Interface edits in a minibinder against a Micrococcales oxidoreductase

The starting design was a helical, 94-residue minibinder modelled against an NAD(P)H-dependent oxidoreductase from Micrococcales.

Target sequence: MAVNILVIIGHPIQDSFNHALARAYADAARTHGAEVQVIDLATDATPDHPRERSDVRLPRSDREIDLDEHVRDYAERLRTADHIALFYPMWWGTYPAVLKQFFDRVLLSGDAYASRVHSSSWIRGLRGRTARIVHTADSPRLFTWLAYRDSSISSVKTATLWYTGIRTIGVRYLAPVRSSSPERRRRWLTRIARDGVADAKRRPEPGKSMAHARDLLST

Starting binder: SVLRRLAEAFERALDAGDARALDELYEALLLFGESGLASPSQAADIAELVAISNDAEDGFEAIENGDDYPAQRAVWDEWERRFRRKLREVRRTQ

The two are predicted to dock like this:
Amino acid sequence: MAVNILVIIGHPIQDSFNHALARAYADAARTHGAEVQVIDLATDATPDHPRERSDVRLPRSDREIDLDEHVRDYAERLRTADHIALFYPMWWGTYPAVLKQFFDRVLLSGDAYASRVHSSSWIRGLRGRTARIVHTADSPRLFTWLAYRDSSISSVKTATLWYTGIRTIGVRYLAPVRSSSPERRRRWLTRIARDGVADAKRRPEPGKSMAHARDLLST
Amino acid sequence: SVLRRLAEAFERALDAGDARALDELYEALLLFGESGLASPSQAADIAELVAISNDAEDGFEAIENGDDYPAQRAVWDEWERRFRRKLREVRRTQ
């Protein structure tokens, strides 16, 4: 039983340290039997930011324009995945614009979540999936912790993943990258590779549904 | 002295919770220490302030779960206690 892992590299610039970390993770996970797909937001076709309301939801009828082909592909990869490994740097206390663009275009209303009528609750369309966050920062954590707490983590872990039903099983905060020695970077790569092995061997969560969130609504 | 004035500014920034001021003051501390203008006693004081701060970075790295808030808080609190104690010593002696 192979674990399906989706690696998302949320760094807009090729050959970043996030790319090296993601490669180490993916190679280790594959070696230990995981099926690993990679979305690299630096090089892969990434849908433009939303320009219309229909860019952030599933088509409501056969008369509406179909999803962009890349949006459909990425949403399907998310739905198929058992586990998501997300790699990104802290930019401006959060994360790079390209990662937000991915979330806005791919985590579609009606698919990744759906509102219940007459309730403050909602359907979490990606429940039954897990995630790991590998977060990097250029600056020492001492002062960024005081200024931002964990905004770059909580905006992803809670405000994005948890909202759609994805349970985060681990968070790595790697800092300071800019002043790190080659030896420290090697230690980080080794640690992240071990995370890949662990995630490849972990049993998938129960409760994964292939249905769109809106198809699970009731009145 | 320069170091005494820096120590006073650090305490004000800590009292205010002013992370940007702390970061700028820490850079200024490092620059003064590398300038060649610090006396031997000033250099020793700067080295101790830097060591206290490096211990905090090591503490953050040792946390197994990157979002363990109680552990992170403990690292910060220990750093602040040690750093403030040293700042007071600097103010008395510089």

The binder's second, third and fourth helices enclosed a hydrophobic stretch of target helix bearing Leu142, Phe143, Trp145 and Leu146. Alongside, binder Glu57 hydrogen-bonded to the target backbone, while binder Glu61 and Asp67 formed salt bridges. Throughout, residues numbered above 94 belong to the target and the rest to the binder.

All structures and outcomes were computational predictions, which real binding may not follow. Each mutant was compared with the parent sequence, the best design up to that point.

1. L22I/E57R/W76F altered Leu22, which touched target Phe143; Glu57, which bonded to the backbone of Arg141 and Leu142; and Trp76, which lay against Leu142, Trp145 and Leu146. Predicted binding was sharply down, and the parent sequence stayed. No reliable pose emerged, possibly in part because arginine cannot accept backbone hydrogen bonds as glutamate does.

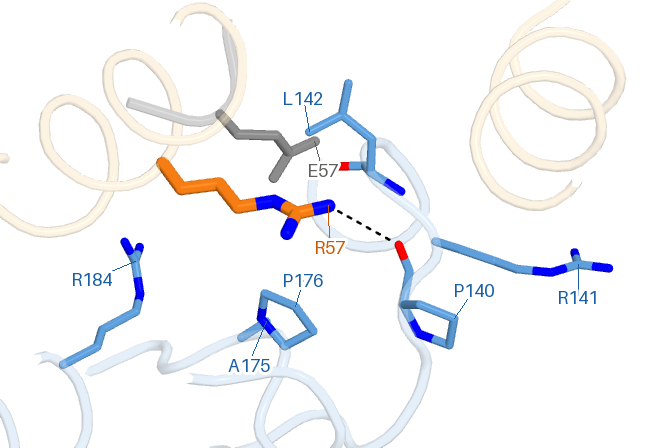
E57R near target Pro140, Arg141 and Leu142, with the old side chain gray, the new one orange and target residues blue. Each close-up shows one of several predicted models, with close polar atoms joined by dashes; a bond that most other predictions lack is treated as absent in the text.

2. D23R/S53F/W79F changed Asp23, beside target Phe143; Ser53, which grazed Leu142; and Trp79, against both. The resulting binder was predicted to grip far more firmly and became the parent sequence. Phe53 covered Pro140, Leu142 and Phe143, Arg23 retained Phe143, Phe79 kept only Leu142, and Gln72 gained contact with Arg141. Filling a hydrophobic gap at position 53 plausibly helped, although no edit was isolated.

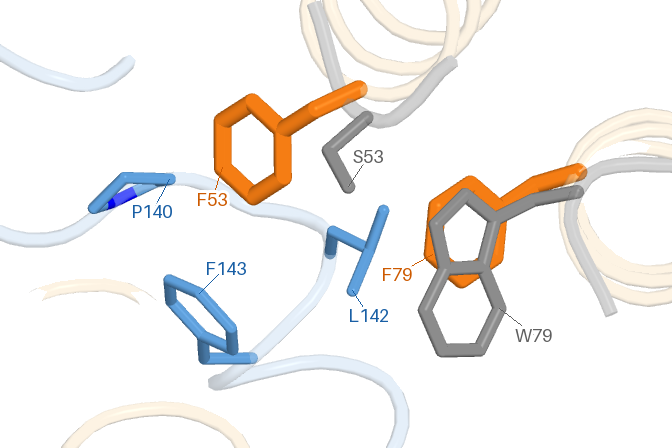
S53F and W79F with target Pro140, Leu142 and Phe143.

3. F53N/D67E/Y69N/R73F replaced that new ring, along with Asp67, salt-bridged to target Lys157, and Tyr69 and Arg73, both near Trp145 and Arg149. The model expected greatly diminished binding, and the edits were dropped. The binder could not be placed with confidence; polar asparagine was probably a poor cover for the hydrophobic patch.

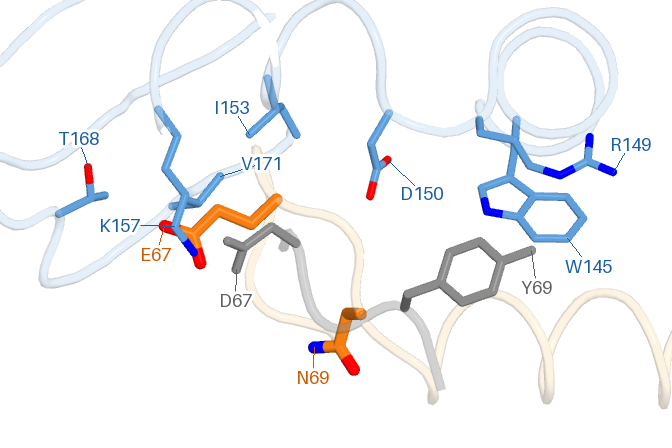
D67E and Y69N, overlaid on the parent pose, with target Trp145, Arg149 and Lys157.

4. R23L/Y26R/F53A/F60M altered three residues touching target Phe143, plus Phe60, which rested on Arg141, Leu142 and Trp145. The mutant ended up a much weaker predicted binder and was discarded. Leu23, Arg26 and Met60 kept their predecessors' partners, but Ala53 scarcely reached Leu142 and Gln72 left Arg141, suggesting a cost in packing.

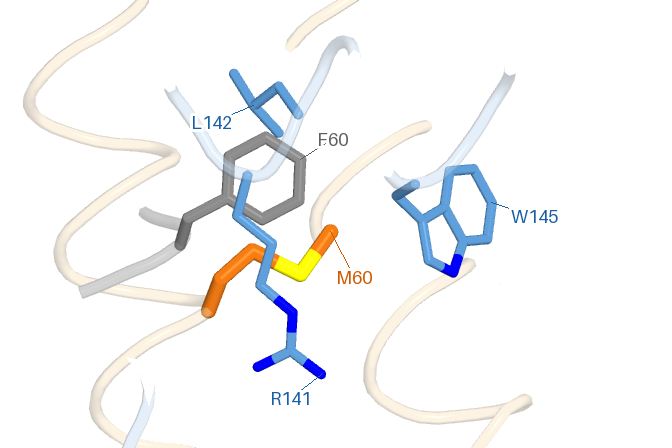
F60M with target Arg141, Leu142 and Trp145.

5. L22I/F53G/D67S changed two neighbours of target Phe143 and the aspartate touching Ile153, Lys157 and Val171. Computed binding fell steeply, so the parent sequence stood. Ile22 moved to Leu146, Gly53 hardly met the target, Ser67 hydrogen-bonded to Lys157, and Glu64 lost its bond to Arg172. Both the missing ring and the missing charge pair may have mattered.

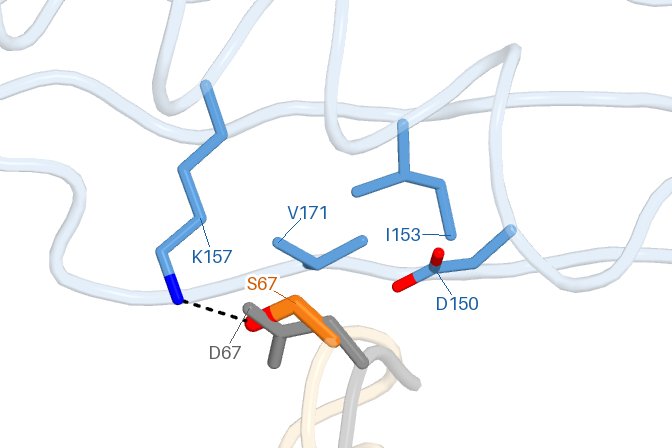
D67S with target Ile153, Lys157 and Val171.

6. G17W/E57W/D67E edited Gly17, marginally touching target Leu146, with the backbone-binding Glu57 and the Lys157 partner Asp67. The modelled grip was far less firm, and nothing was kept. Trp17 reached Trp145, Leu146 and Arg149, and Glu67 preserved the salt bridge. However, Trp57 lacked the backbone bonds and Glu61 lost Trp188 and Arg191, so added bulk apparently could not replace polar anchoring.

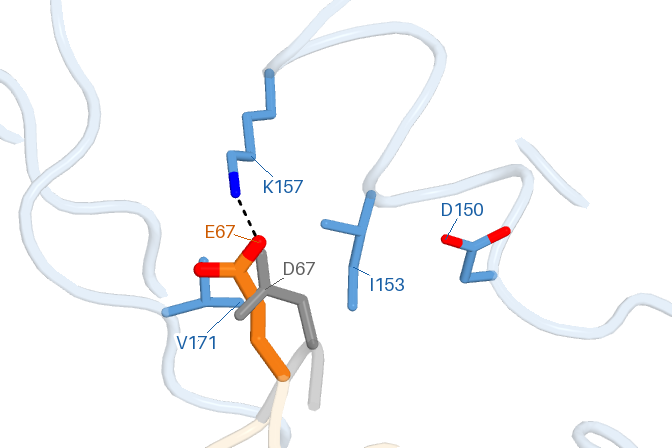
D67E with target Ile153, Lys157 and Val171.

7. R23I/F60L/Q72K/R73L changed Arg23, on target Phe143, and three residues around Trp145, including Gln72, which hydrogen-bonded to it and Asp150. Expected binding was much diminished, and the mutant was set aside. Lys72 paired with Asp150 but approached the like-charged Arg141, while Leu60 lost Trp145 and Leu73 only brushed it. Repulsion and looser packing probably outweighed new contacts elsewhere.

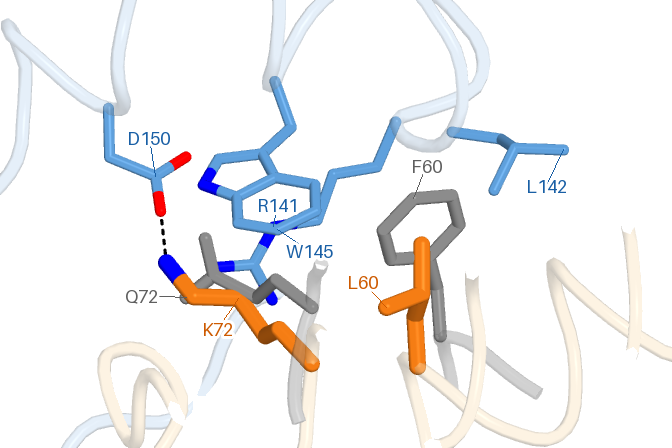
Q72K and F60L with target Arg141, Leu142, Trp145 and Asp150.

8. E61I/E64S/N65D/Y69W altered Glu61, bonded to target Arg184, Trp188 and Arg191; Glu64 and Asn65, bonded to Arg172 and Val171 respectively; and Tyr69, on Trp145 and Arg149. The binder emerged far weaker in prediction and was not retained. Ser64 kept its backbone bond and Trp69 lay against Arg149 and Asp150, but Ile61 and Asp65 lost their positions' polar bonds, a likely cause.

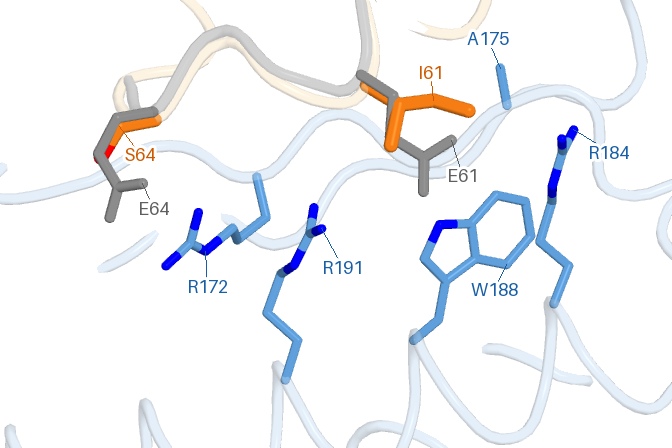
E61I and E64S with target Arg172, Arg184, Trp188 and Arg191.

9. D18E/E57Q/F60V replaced Asp18, at the fringe of target Leu146, and Glu57 and Phe60, both engaging Arg141 and Leu142. Predicted binding dropped heavily, leaving the parent sequence unchanged. No dependable arrangement was found. Losing the charge at 57 or the ring at 60 could have loosened the hold on this helix.

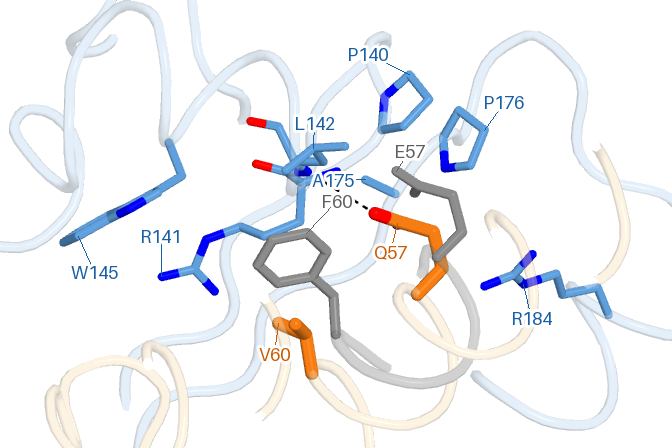
E57Q and F60V with target Arg141, Leu142 and Trp145.

10. A19L/E64K/N65Y/Y69H changed Ala19, against target Leu146 and Ala147, the loop residues bonded to Arg172 and Val171, and Tyr69 on Trp145. This yielded a much looser computed grip and was rejected. Leu19 added Phe143 and His69 bonded to Asp150, but these gains seemingly did not offset the two lost loop bonds and the tyrosine's packing.

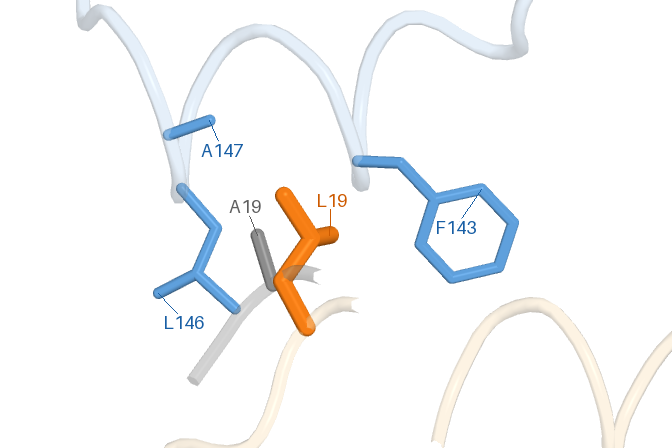
A19L with target Phe143, Leu146 and Ala147.

11. R23D/F53T/N65D/F79W edited three residues on the target's Leu142 and Phe143 patch, two back to their starting identities, plus Asn65, bonded to Val171. The model anticipated far poorer binding, and the parent sequence remained. Asp23 gained Ser139 and Arg178 and Trp79 regained Phe143, yet Thr53 merely skimmed Leu142 and the loop lost bonds. This was consistent with Phe53 driving the earlier gain, without proving it.

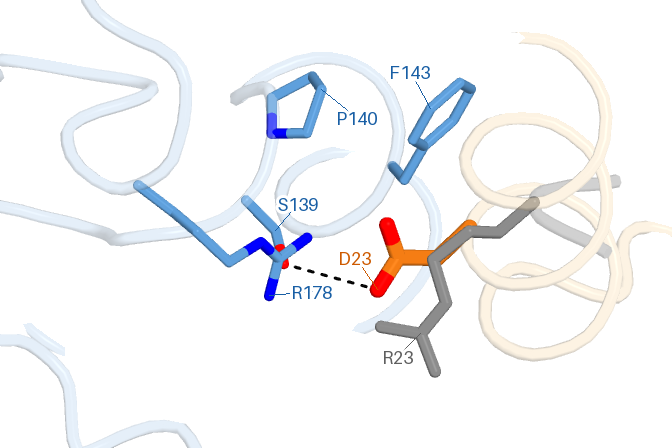
R23D with target Ser139, Phe143 and Arg178.

12. A19L/L22F/F53P/E57S enlarged residues touching target Leu146 and Phe143 and replaced two against Pro140. The mutant came out a far weaker predicted binder and was abandoned. Its placement was uncertain; proline may have distorted the third helix, and serine may have been too short to reach the target backbone.

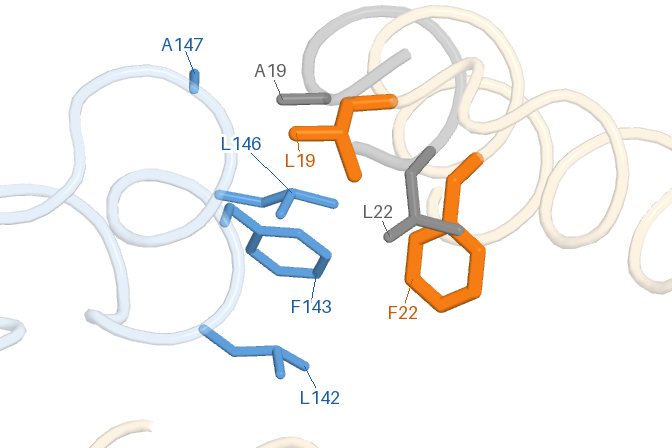
A19L and L22F with target Phe143, Leu146 and Ala147.

13. R23F/Y26D/E64G/R73K altered Arg23 and Tyr26, on target Phe143; Glu64, bonded to Arg172; and Arg73, on Trp145. Modelled binding was down by a wide margin, and no edit was kept. Without a trustworthy pose, contacts offered no explanation, though aspartate would be a poor neighbour for a phenyl ring.

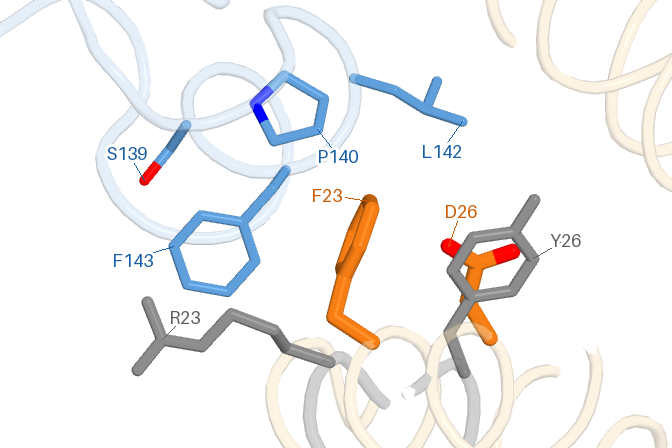
R23F and Y26D with target Pro140 and Phe143.

14. A19R/F60I/D67Y/Y69V replaced the alanine against target Leu146, two aromatics on Trp145 and the partner of Lys157. The binder was predicted to hold far less firmly and went no further. No convincing complex formed, perhaps because the edits crowded a hydrophobic contact with arginine while removing aromatic packing and a salt bridge.

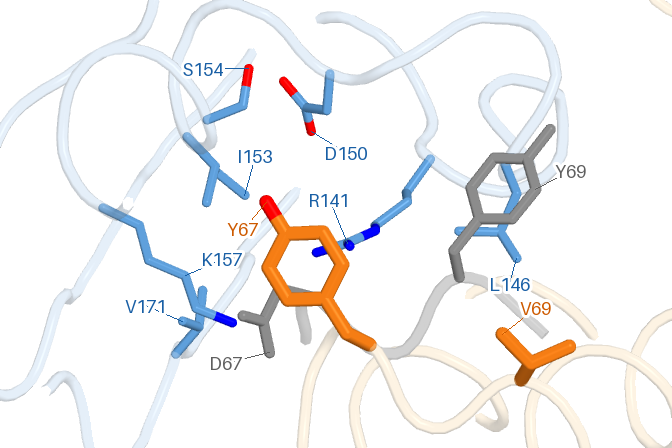
D67Y and Y69V with target Asp150, Ile153 and Lys157.

15. E57K/F60M/F79V changed three residues converging on target Leu142, the first through a backbone hydrogen bond. Binding was expected to be greatly reduced, so the parent sequence persisted. The pose was unresolved. Lysine probably suited the start of the target helix badly, since exposed backbone amides there generally favor negative charge.

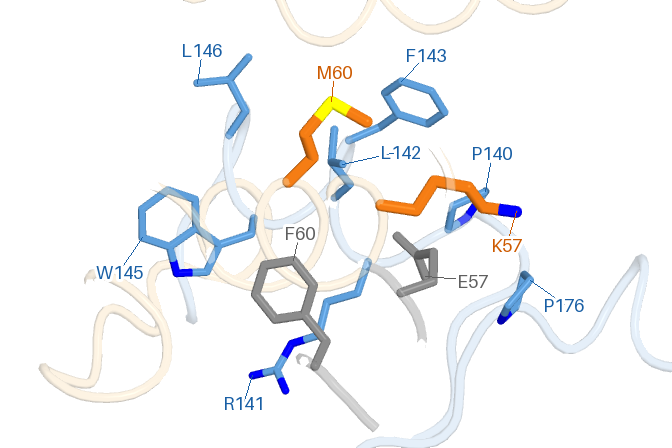
E57K and F60M, overlaid on the parent pose, with target Arg141, Leu142 and Trp145.

16. R23G/E64M/D67N/Q72H edited the partners of target Phe143, Arg172, Lys157 and Asp150, respectively. The result was a much weaker binder in the model, and it was discarded. No position on the target was well supported; neutralizing two acidic residues beside basic ones may have contributed, as may glycine within a helix.

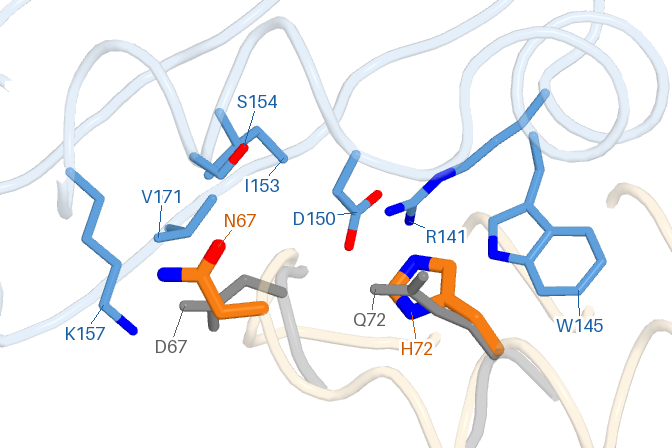
D67N and Q72H, overlaid on the parent pose, with target Trp145, Asp150 and Lys157.

17. F53L/D67P/Q72S altered the ring over target Pro140, Leu142 and Phe143, the Lys157 salt bridge and the bonds to Trp145 and Asp150. Predicted binding declined sharply, and the parent sequence was kept. Leu53 lost Pro140, Pro67 made no lasting contact, and Ser72 only touched Trp145. The binder shifted and its salt bridges rearranged, suggesting that the replaced residues had helped set its position.

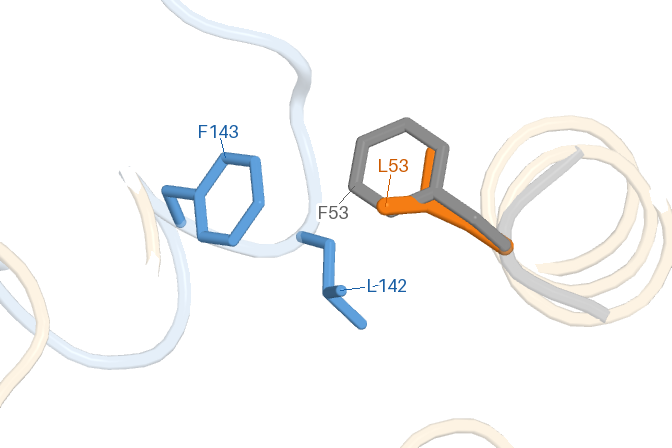
F53L with target Leu142 and Phe143, the old binder overlaid on the new pose.

18. G17D/R20E/E61D/R91E changed Gly17, which grazed target Leu146; two arginines without persistent target contacts; and Glu61, bonded to Arg184, Trp188 and Arg191. The mutant was predicted to grip more firmly and became the parent sequence. Asp17 rested on Leu146, Asp61 kept all three partners and added a backbone hydrogen bond with Arg191, and Asp58 paired with Arg184. A closer fit or greater negative charge near this basic surface could explain the gain, but the edits were not separated.

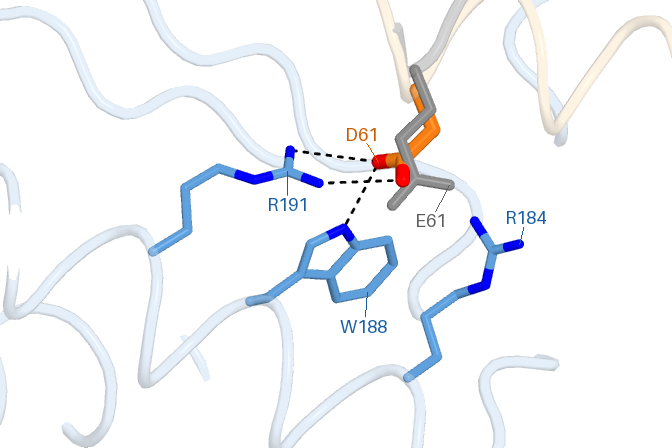
E61D with target Arg184, Trp188 and Arg191.

The best design was mutant 18, carrying G17D/R20E/D23R/S53F/E61D/W79F/R91E. It had a confidently modelled interface and far stronger predicted binding than the start.

Final binder: SVLRRLAEAFERALDADDAEALRELYEALLLFGESGLASPSQAADIAELVAIFNDAEDGFDAIENGDDYPAQRAVWDEFERRFRRKLREVERTQ

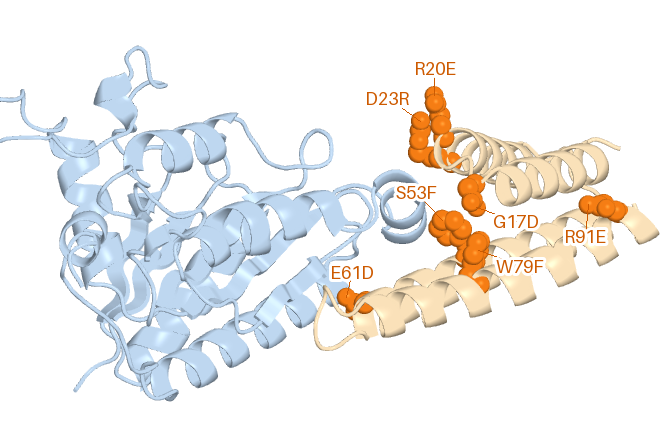
The final complex, with the target pale blue, the binder pale orange and side chains that differ from the start as orange spheres.

The predictions favored a binder that wrapped the target's hydrophobic helix in aromatic side chains: Phe53 over Pro140, Leu142 and Phe143, Tyr26 against Phe143, and Phe60, Tyr69 and Trp76 around Trp145. Around this core they favored polar anchors: Glu57 at the backbone of Arg141 and Leu142, Asp58 and Asp61 at the basic patch of Arg184 and Arg191, Glu64 at Arg172, Asp67 at Lys157, and neutral Gln72 bridging Trp145 and Asp150. Because edits came in groups, each preference remained an inference. The changes to avoid, by these predictions, were smaller or nonaromatic residues at 53 and 60, replacement of Glu57 or Asp67, and loss of the acid at 61, even when new contacts appeared elsewhere.